# Side-chain changes in a minibinder against nucleoside 2-deoxyribosyltransferase

The target is a nucleoside 2-deoxyribosyltransferase from Pseudomonadota, possibly a single domain of the protein.

Target sequence: MKAYLAGPDVFRTDSIDHGQYLKKLCEEVGLTGLYPLDNSIPDDLDKASMAQWICQQNMAMLEGADVVIANLSNFRGAEPDSGTVFEVGVAVALGKPVWAYFPQQGSMRQQIKTDDNGLCPEAMFVEDFGLPRNLMLACQWAGSSSTVEQAIRSAAELLQSNHTKPDYTPRMG

Starting 66-residue binder: GLERMLAEGRRFQALKKAGKLTDEDRERVIREFREYLKEQNPDLDFSDEEVRRGFKYFLVYHVGPD

Predicted structure:
């Protein structure tokens, strides 16, 4: 069972070490962790071709996964990393379960400072569905956890439950 | 640390762009990068391939792809 490790983790200063840690956690629960920095990079690509190559390799890795474990922590603002959100959307469209993780911070309304009219500093209303992330994410994931360690265990349990689900065989007429 | 590795990465890219990067330069920076990874987490172990691939990504994401 393969788990795609989606997130802005590649931007961490310790991104290579962090990737190995995540793969070790996956191994401990019987999953093969797929981390974006595992893909080879050709030496002679210009910037645009490099971006295209990385994008294509990440998409191929995602397509080959049985579950997506997505870091939906806020990144450079009040919303998750846009690349990770895109990958969650693709995973949902491909019918792959997504298990999200992010620090417990309450609902979107509790996380984002608003004035008396419910407007954020950019003068946009903040949604109040009681959800911790935008509804396009929170309504689509299989579950969420407060840490990556919990998310990896939950993803493994999810895949084992689906694998061992009792078979329903229609009665022969 | 990080500042030193960023400076080494910028030097590496400059030598490569100038066509002056030697095999000795490359192997030296790879050894330095392995030590950098060990500083970040001494309990992790990396193969030679993993170190080399990691350094390529370090250049791409932290220094610049060129």
């Amino acid at each position: 069972m393969k788990a795609y490790l989606a997130g802005p983790d590649v931007f961490r200063t310790d991104s290579i070490d962090h990737g190995q840690y995540l793969k070790k956690l996956c191994e401990e629960v019987g999953l093969t962790g797929l981390y974006p920095l595992d893909n080879s990079i050709p030496d002679d690509l210009d910037k645009a071709s490099m971006a295209q190559w990385i994008c294509q390799q990440n998409m191929a890795m995602l397509e080959g996964a049985d579950v997506v474990i997505a870091n939906l922590s806020n990144f450079r603002g009040a919303e998750p990393d846009s690349g990770t959100v895109f990958e969650v959307g693709v995973a949902v469209a491909l019918g792959k379960p997504v298990w999200a993780y992010f620090p417990q911070q309450g609902s979107m309304r509790q996380q984002i400072k608003t004035d008396d009219n419910g407007l954020c500093p950019e003068a946009m209303f903040v949604e109040d569905f009681g959800l911790p992330r935008n509804l396009m994410l929170a309504c689509q994931w299989a579950g969420s956890s407060s840490t990556v360690e919990q998310a990896i265990r939950s993803a493994a349990e999810l895949l084992q439950s689906n694998h061992t689900k009792p078979d329903y065989t229609p009665r022969m007429g | 640390g990080l500042e030193r590795m960023l400076a080494e990465g910028r030097r590496f890219q400059a030598l490569k762009k100038a066509g002056k990067l030697t095999d000795e330069d490359r192997e030296r920076v790879i050894r330095e990068f392995r030590e950098y990874l060990k500083e970040q987490n001494p309990d992790l172990d990396f193969s030679d391939e993993e170190v080399r691939r990691g350094f390529k990504y370090f250049l791409v994401y932290h220094v610049g792809p060129d």

The target's site mixes hydrophobic side chains (Val10, Phe11, Ile16, Leu37, Ile41, Met50) with charged ones (Asp17, Asp38, Asp43, Lys47) and accessible backbone between Pro36 and Ile41. The binder meets it mainly with helices 2 and 3 and the adjoining loops.

All structures and binding effects described here are computed predictions rather than measurements. Each mutant is built on the baseline, the best design so far, and compared with it.

## The connecting loop and the C-terminus

Introducing L44Q/K56A is predicted to lower binding. In the baseline, binder Leu44 rests against target Asp17 and Gln20, while binder Lys56 forms a salt bridge with target Asp43 and a hydrogen bond to the Ile41 backbone. Alanine can make neither polar link, a plausible cost, but the mutant has no reliable pose to confirm this.

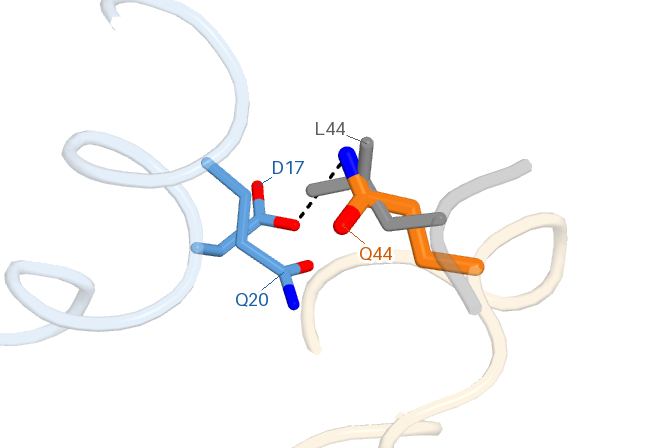
L44Q beside target Asp17 and Gln20, with the old side chain gray, the new one orange and target residues blue. Here and below, any dashes link polar atoms that lie close in one sampled model; the text follows the consensus of the predictions, so the two can differ.

The computed effect of G54E/D66E on binding is unfavorable. Binder Gly54 grazes target Ile16, and binder Asp66 pairs with target Lys47. Glutamate keeps the terminal charge but may crowd the interface at position 54. The mutant's placement is uncertain, so this remains an inference.

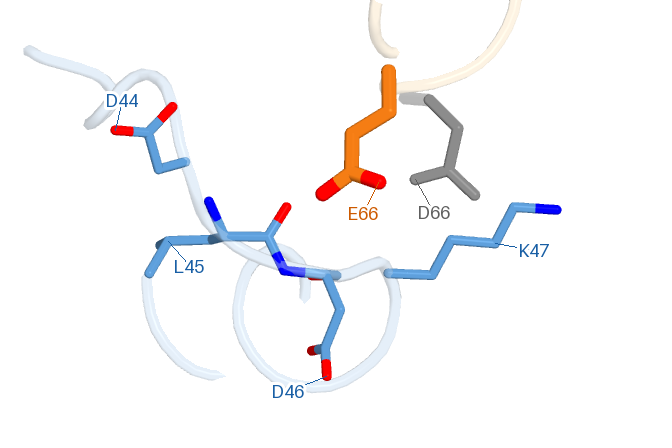
D66E, laid onto the earlier design's pose, with target Asp44, Leu45, Asp46 and Lys47.

Against the baseline, L37K/F46R loses on predicted affinity. Binder Leu37 and Phe46 both cover target Ile16, and the phenyl ring also meets target Asp17 and Gln20. No dependable complex emerges, but two charged side chains would likely make poor partners for an isoleucine.

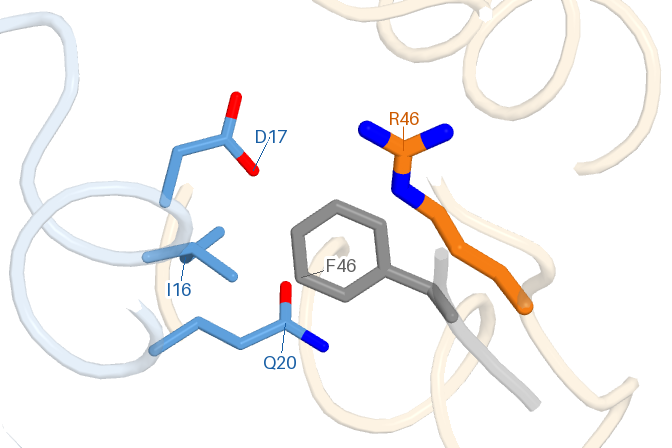
F46R with target Ile16, Asp17 and Gln20.

One would expect T22S/D66R to bind about as tightly as the baseline, which stays in place. Binder position 22 makes no lasting contact either way. Binder Arg66 gives up the salt bridge to target Lys47 and finds no steady replacement, suggesting that this ion pair contributes little.

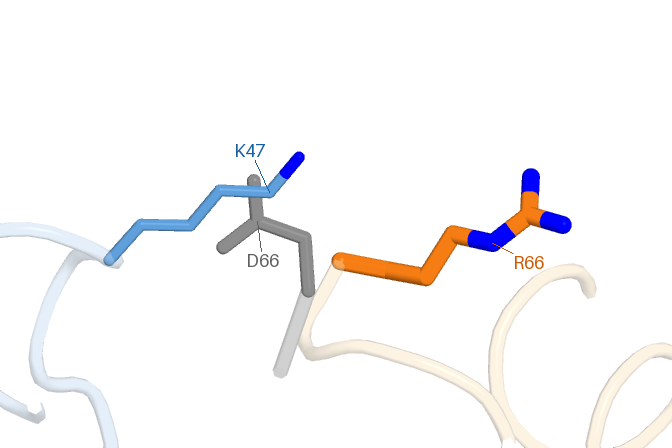
D66R with target Lys47.

## Helix faces and the loop between them

For L37V/H62W, modelled binding deteriorates. Binder Leu37 lies against target Ile16, and binder His62 hydrogen-bonds to the backbone of target Arg12. Valine has less reach and tryptophan needs more room, but without a trustworthy pose neither explanation can be checked.

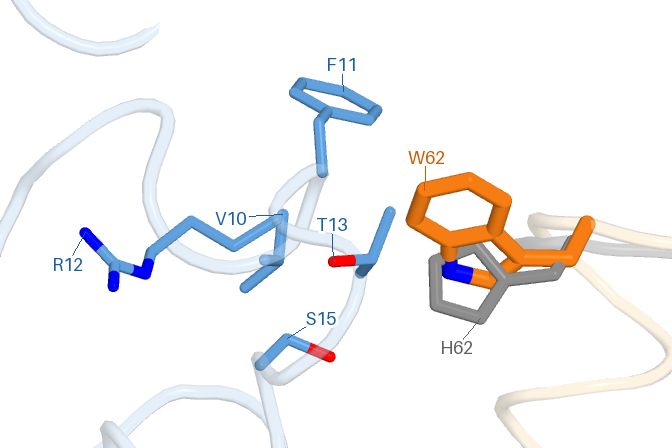
H62W with target Val10, Phe11, Arg12, Thr13 and Ser15.

Introducing D45H/Y57F is expected to weaken binding. Binder Asp45 only brushes target Gln20, whereas binder Tyr57 nestles against target Leu37, Asn39 and Ile41 and hydrogen-bonds to the Pro36 and Asn39 backbone. Losing the tyrosine hydroxyl is the likelier cost, although the changes are paired and the new geometry is unresolved.

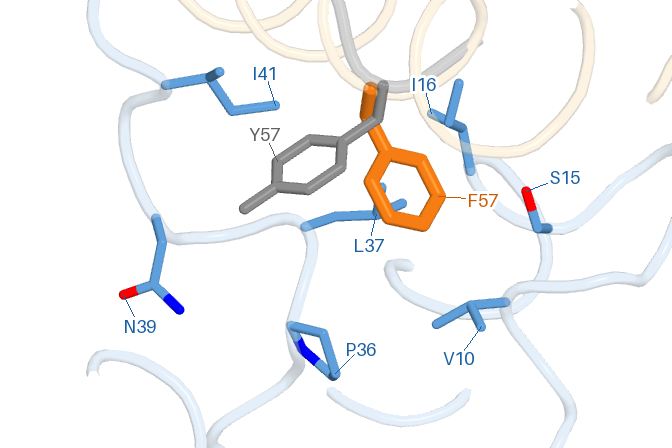
Y57F with target residues including Pro36, Leu37, Asn39 and Ile41.

L44H/H62Y trails the baseline in computed affinity. A polar ring replaces the binder leucine beside target Asp17 and Gln20, and a larger ring replaces the histidine bonded to target Arg12. The mutant cannot be placed reliably, though its resemblance to H62W hints that bulk at binder position 62 is unwelcome.

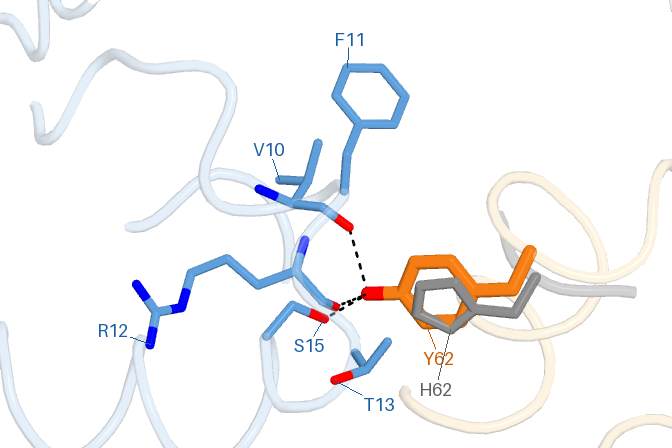
H62Y with target Val10, Phe11, Arg12, Thr13 and Ser15.

One would expect D45S/E50K to bind more weakly than the baseline. Binder Asp45 and Glu50 each make only glancing contact with target Gln20, and the mutant settles into no clear pose. The contacts do not explain this result. The starting design remains the baseline.

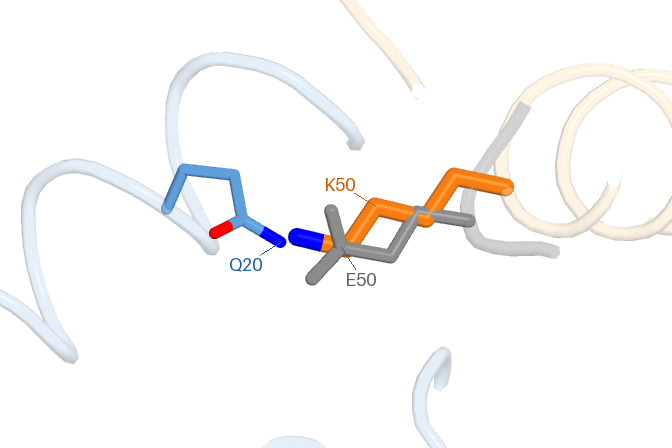
E50K with target Gln20.

## Around target Ile16, Asp17 and Leu37

For Q40Y/F46Y, predicted binding stays about the same, and the mutant is set aside. Binder Gln40 hardly reaches the target, while Tyr40 hydrogen-bonds to target Thr13 and lies across Thr13, Asp14 and Asp17. Binder Tyr46 trades the phenylalanine's packing for a hydrogen bond to target Asp17. Binder Phe33 gains contact with target Ile16, and binder Leu44 loses target Asp17. These gains and losses may cancel.

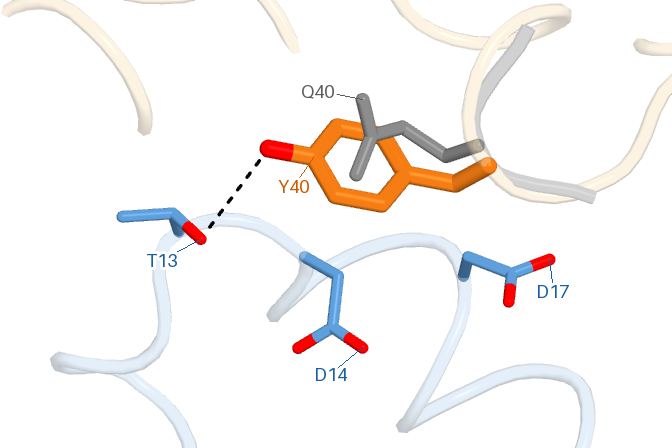
Q40Y with target Thr13, Asp14 and Asp17.

Introducing F46Y/H62N is predicted to raise binding, and this mutant becomes the baseline. Binder Tyr46 retains packing against target Ile16 and Gln20, while binder Asn62 lets go of the target Arg12 backbone, so that bond appears dispensable. Binder Phe33 now meets target Ile16, and binder Asn41 hydrogen-bonds to target Asp17 as binder Leu44 leaves it. The previous mutant also carries F46Y, so its companion change seems to matter, but neither is tested alone.

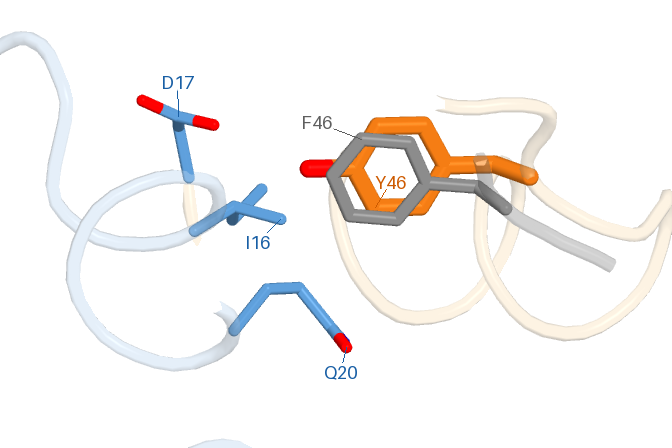
F46Y with target Ile16, Asp17 and Gln20.

The computed effect of F33W/Y57V on binding is strongly unfavorable. Tryptophan enlarges the binder ring beside target Ile16, and valine cannot reproduce binder Tyr57's bonds to the target Pro36 and Asn39 backbone. No convincing pose is found. Together with the Y57F mutant, this suggests a need for tyrosine, though Trp33 may share the blame.

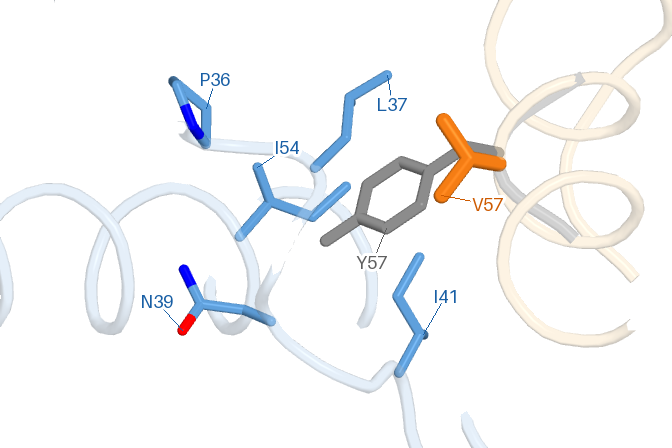
Y57V, laid onto the earlier design's pose, with target Pro36, Leu37, Asn39, Ile41 and Ile54.

Against the baseline, N41D/Y61F loses heavily on predicted affinity. Binder Asp41 drops the asparagine's bond to target Asp17, plausibly through charge repulsion. Binder Phe61 keeps target Phe11 and Leu37 but exchanges Val10 for Ile54. Binder Gln40 loses its bond to target Thr13, and binder Leu44 its packing against target Gln20. A new bond from binder Tyr46 to target Asp17 apparently cannot compensate.

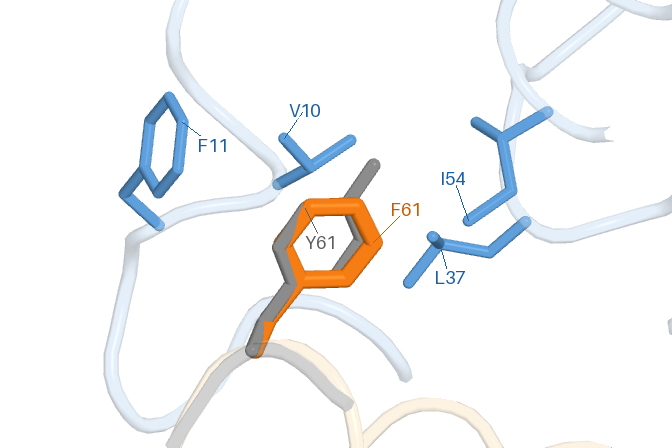
Y61F with target Val10, Phe11, Leu37 and Ile54.

One would expect Q40R/P65L to bind more tightly, and both changes carry forward. Binder Arg40 keeps the glutamine's contacts with target Thr13 and Asp14 and adds a salt bridge to Asp17, a reasonable match for this acidic patch. Binder Leu65, like the proline, leans on target Lys47 and Met50. Elsewhere, binder Lys16 pairs with target Asp44 and binder Tyr46 bonds to target Asp17, while binder Tyr36 loses its bond to target Thr13. Either change could account for the gain.

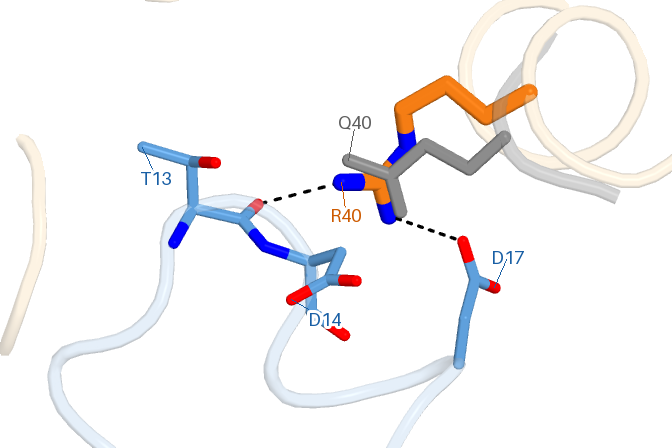
Q40R with target Thr13, Asp14 and Asp17.

For E35K/L44A, modelled binding improves, giving a new baseline. Binder position 35 has no steady target contact before or after, and Ala44 gives up the leucine's contact with target Gln20. Binder Lys16 gains a bond to the target Asp43 backbone, but binder Leu37 leaves target Ile16 and binder Arg40 loses its salt bridge. The contacts offer no clear explanation, although a more positive binder may suit this acidic site.

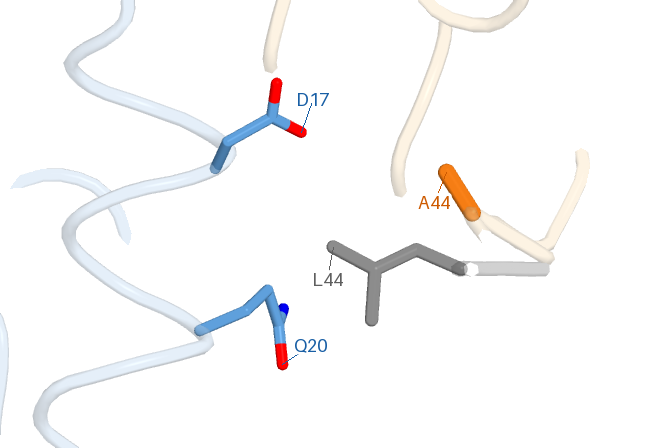
L44A with target Asp17 and Gln20.

## Helix 3 along target Leu37 to Ile54

Introducing R40S/R53K is predicted to lower binding sharply. Binder Ser40 loses the arginine's packing against target Asp14 and only skims Asp17. Binder Lys53 stays beside target Asp38, but its backbone hydrogen bond moves from target Leu37 to Asp38. Binder Lys16 also releases target Asp43. Positive charge alone may not suffice at position 53, or shortening position 40 may be the cost.

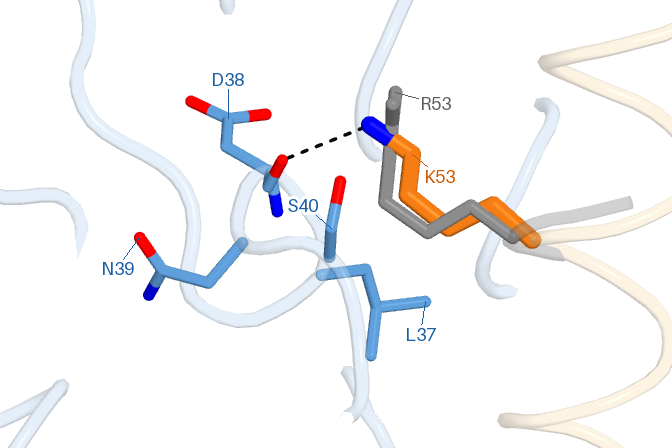
R53K with target Leu37, Asp38, Asn39 and Ser40.

The modelled effect of F33M/V60I on binding is very unfavorable. Binder Met33 scarcely reaches target Ile16, although binder Leu37 regains it. Binder Ile60 adds target Ile54 to the existing Met50 contact. Binder Lys16 loses its bond to target Asp43, and binder Asn41 and Lys56 lose packing against target Asp17 and Ile41, respectively. The missing ring or the added bulk may shift how the helices sit.

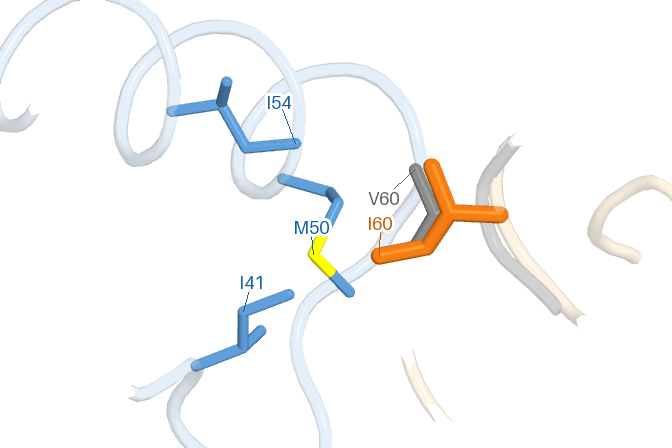
V60I with target Ile41, Met50 and Ile54.

Y36T/K56F falls far behind the baseline in predicted affinity. Binder Thr36 loses only a marginal contact with target Thr13. Binder Phe56 lies against target Ile41 and Met50 but forfeits the lysine's Asp43 salt bridge and Ile41 backbone bond. Binder Val60 loses target Met50, and the binder's Lys16 bond goes too. As with K56A, a nonpolar side chain seems a poor substitute here.

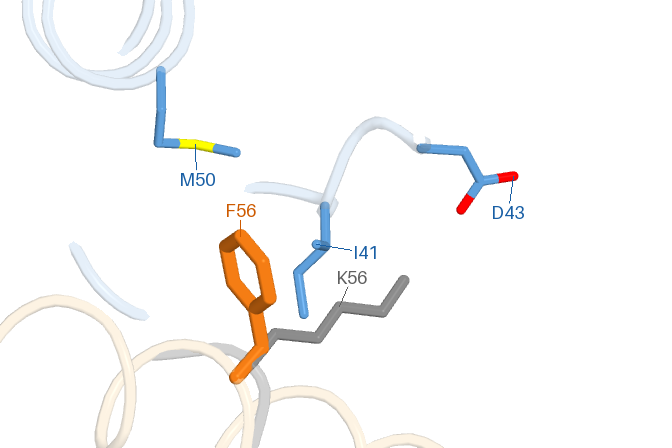
K56F with target Ile41, Asp43 and Met50.

One would expect R53D/L65V to bind far more weakly than the baseline. Binder Val65 preserves the leucine's contacts with target Lys47 and Met50, whereas binder Asp53 abandons target Leu37 and Asp38 for Ser40. Binder Tyr57 and Lys16 lose their bonds to the target Pro36 and Asp43 backbone, respectively. Repulsion from target Asp38 is a plausible cause, though R53D is not isolated.

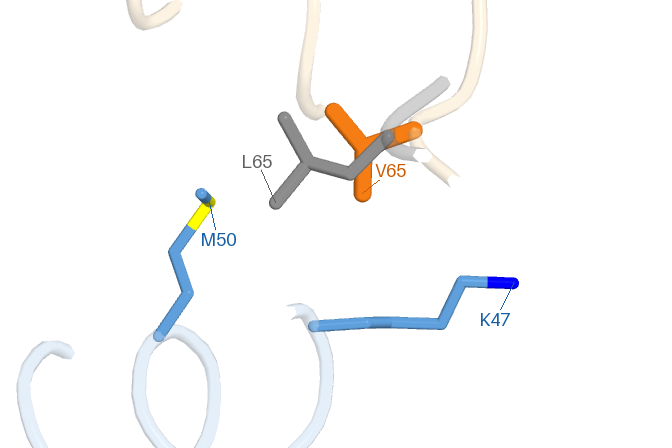
L65V with target Lys47 and Met50.

## The whole interface

The best design is the baseline established by E35K/L44A. It carries E35K/Q40R/L44A/F46Y/H62N/P65L and is predicted to bind far better than the starting design.

Final sequence: GLERMLAEGRRFQALKKAGKLTDEDRERVIREFRKYLKERNPDADYSDEEVRRGFKYFLVYNVGLD

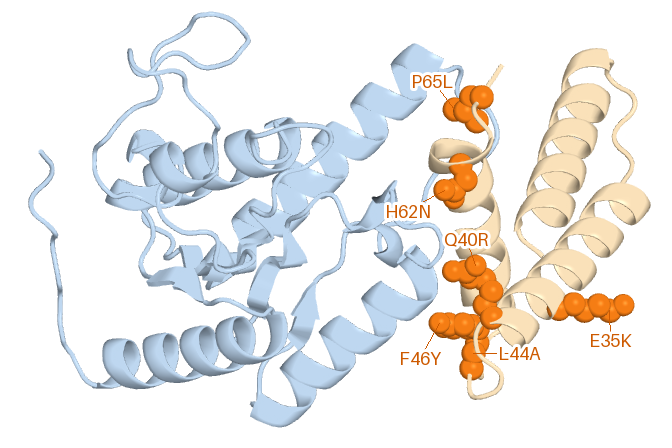
The final complex, with the target pale blue, the binder pale orange and side chains that differ from the start as orange spheres.

Because every mutant pairs two changes, preferences at single positions are inferences. On binder helix 3, the predictions favor side chains that both pack and reach the target's backbone: Arg53 at target Leu37 and Asp38, Lys56 at target Ile41 and Asp43, and Tyr57 along target Pro36 to Ile41. Binder Tyr61 covers target Val10, Phe11 and Leu37, while the binder's aliphatic Val60 and Leu65 meet target Met50.

Across the site, they favor aromatic binder residues Phe33 and Tyr46 over target Ile16, with binder Arg40 and neutral Asn41 facing target Asp14 and Asp17. From helix 1, Leu2 touches target Thr13 and Lys16 bonds to the target Asp43 backbone. Binder positions 44, 62 and 66 appear to need no steady contact.

The predictions disfavor acids at binder positions 41 and 53, which face target aspartates, and charged side chains over target Ile16. They also argue against a nonpolar residue at binder position 56, large rings at 62 and loss of the Tyr57 hydroxyl. Even conservative changes on helix 3 accompany large predicted losses, so an added hydrophobic contact is worth weighing against the polar links it may disturb.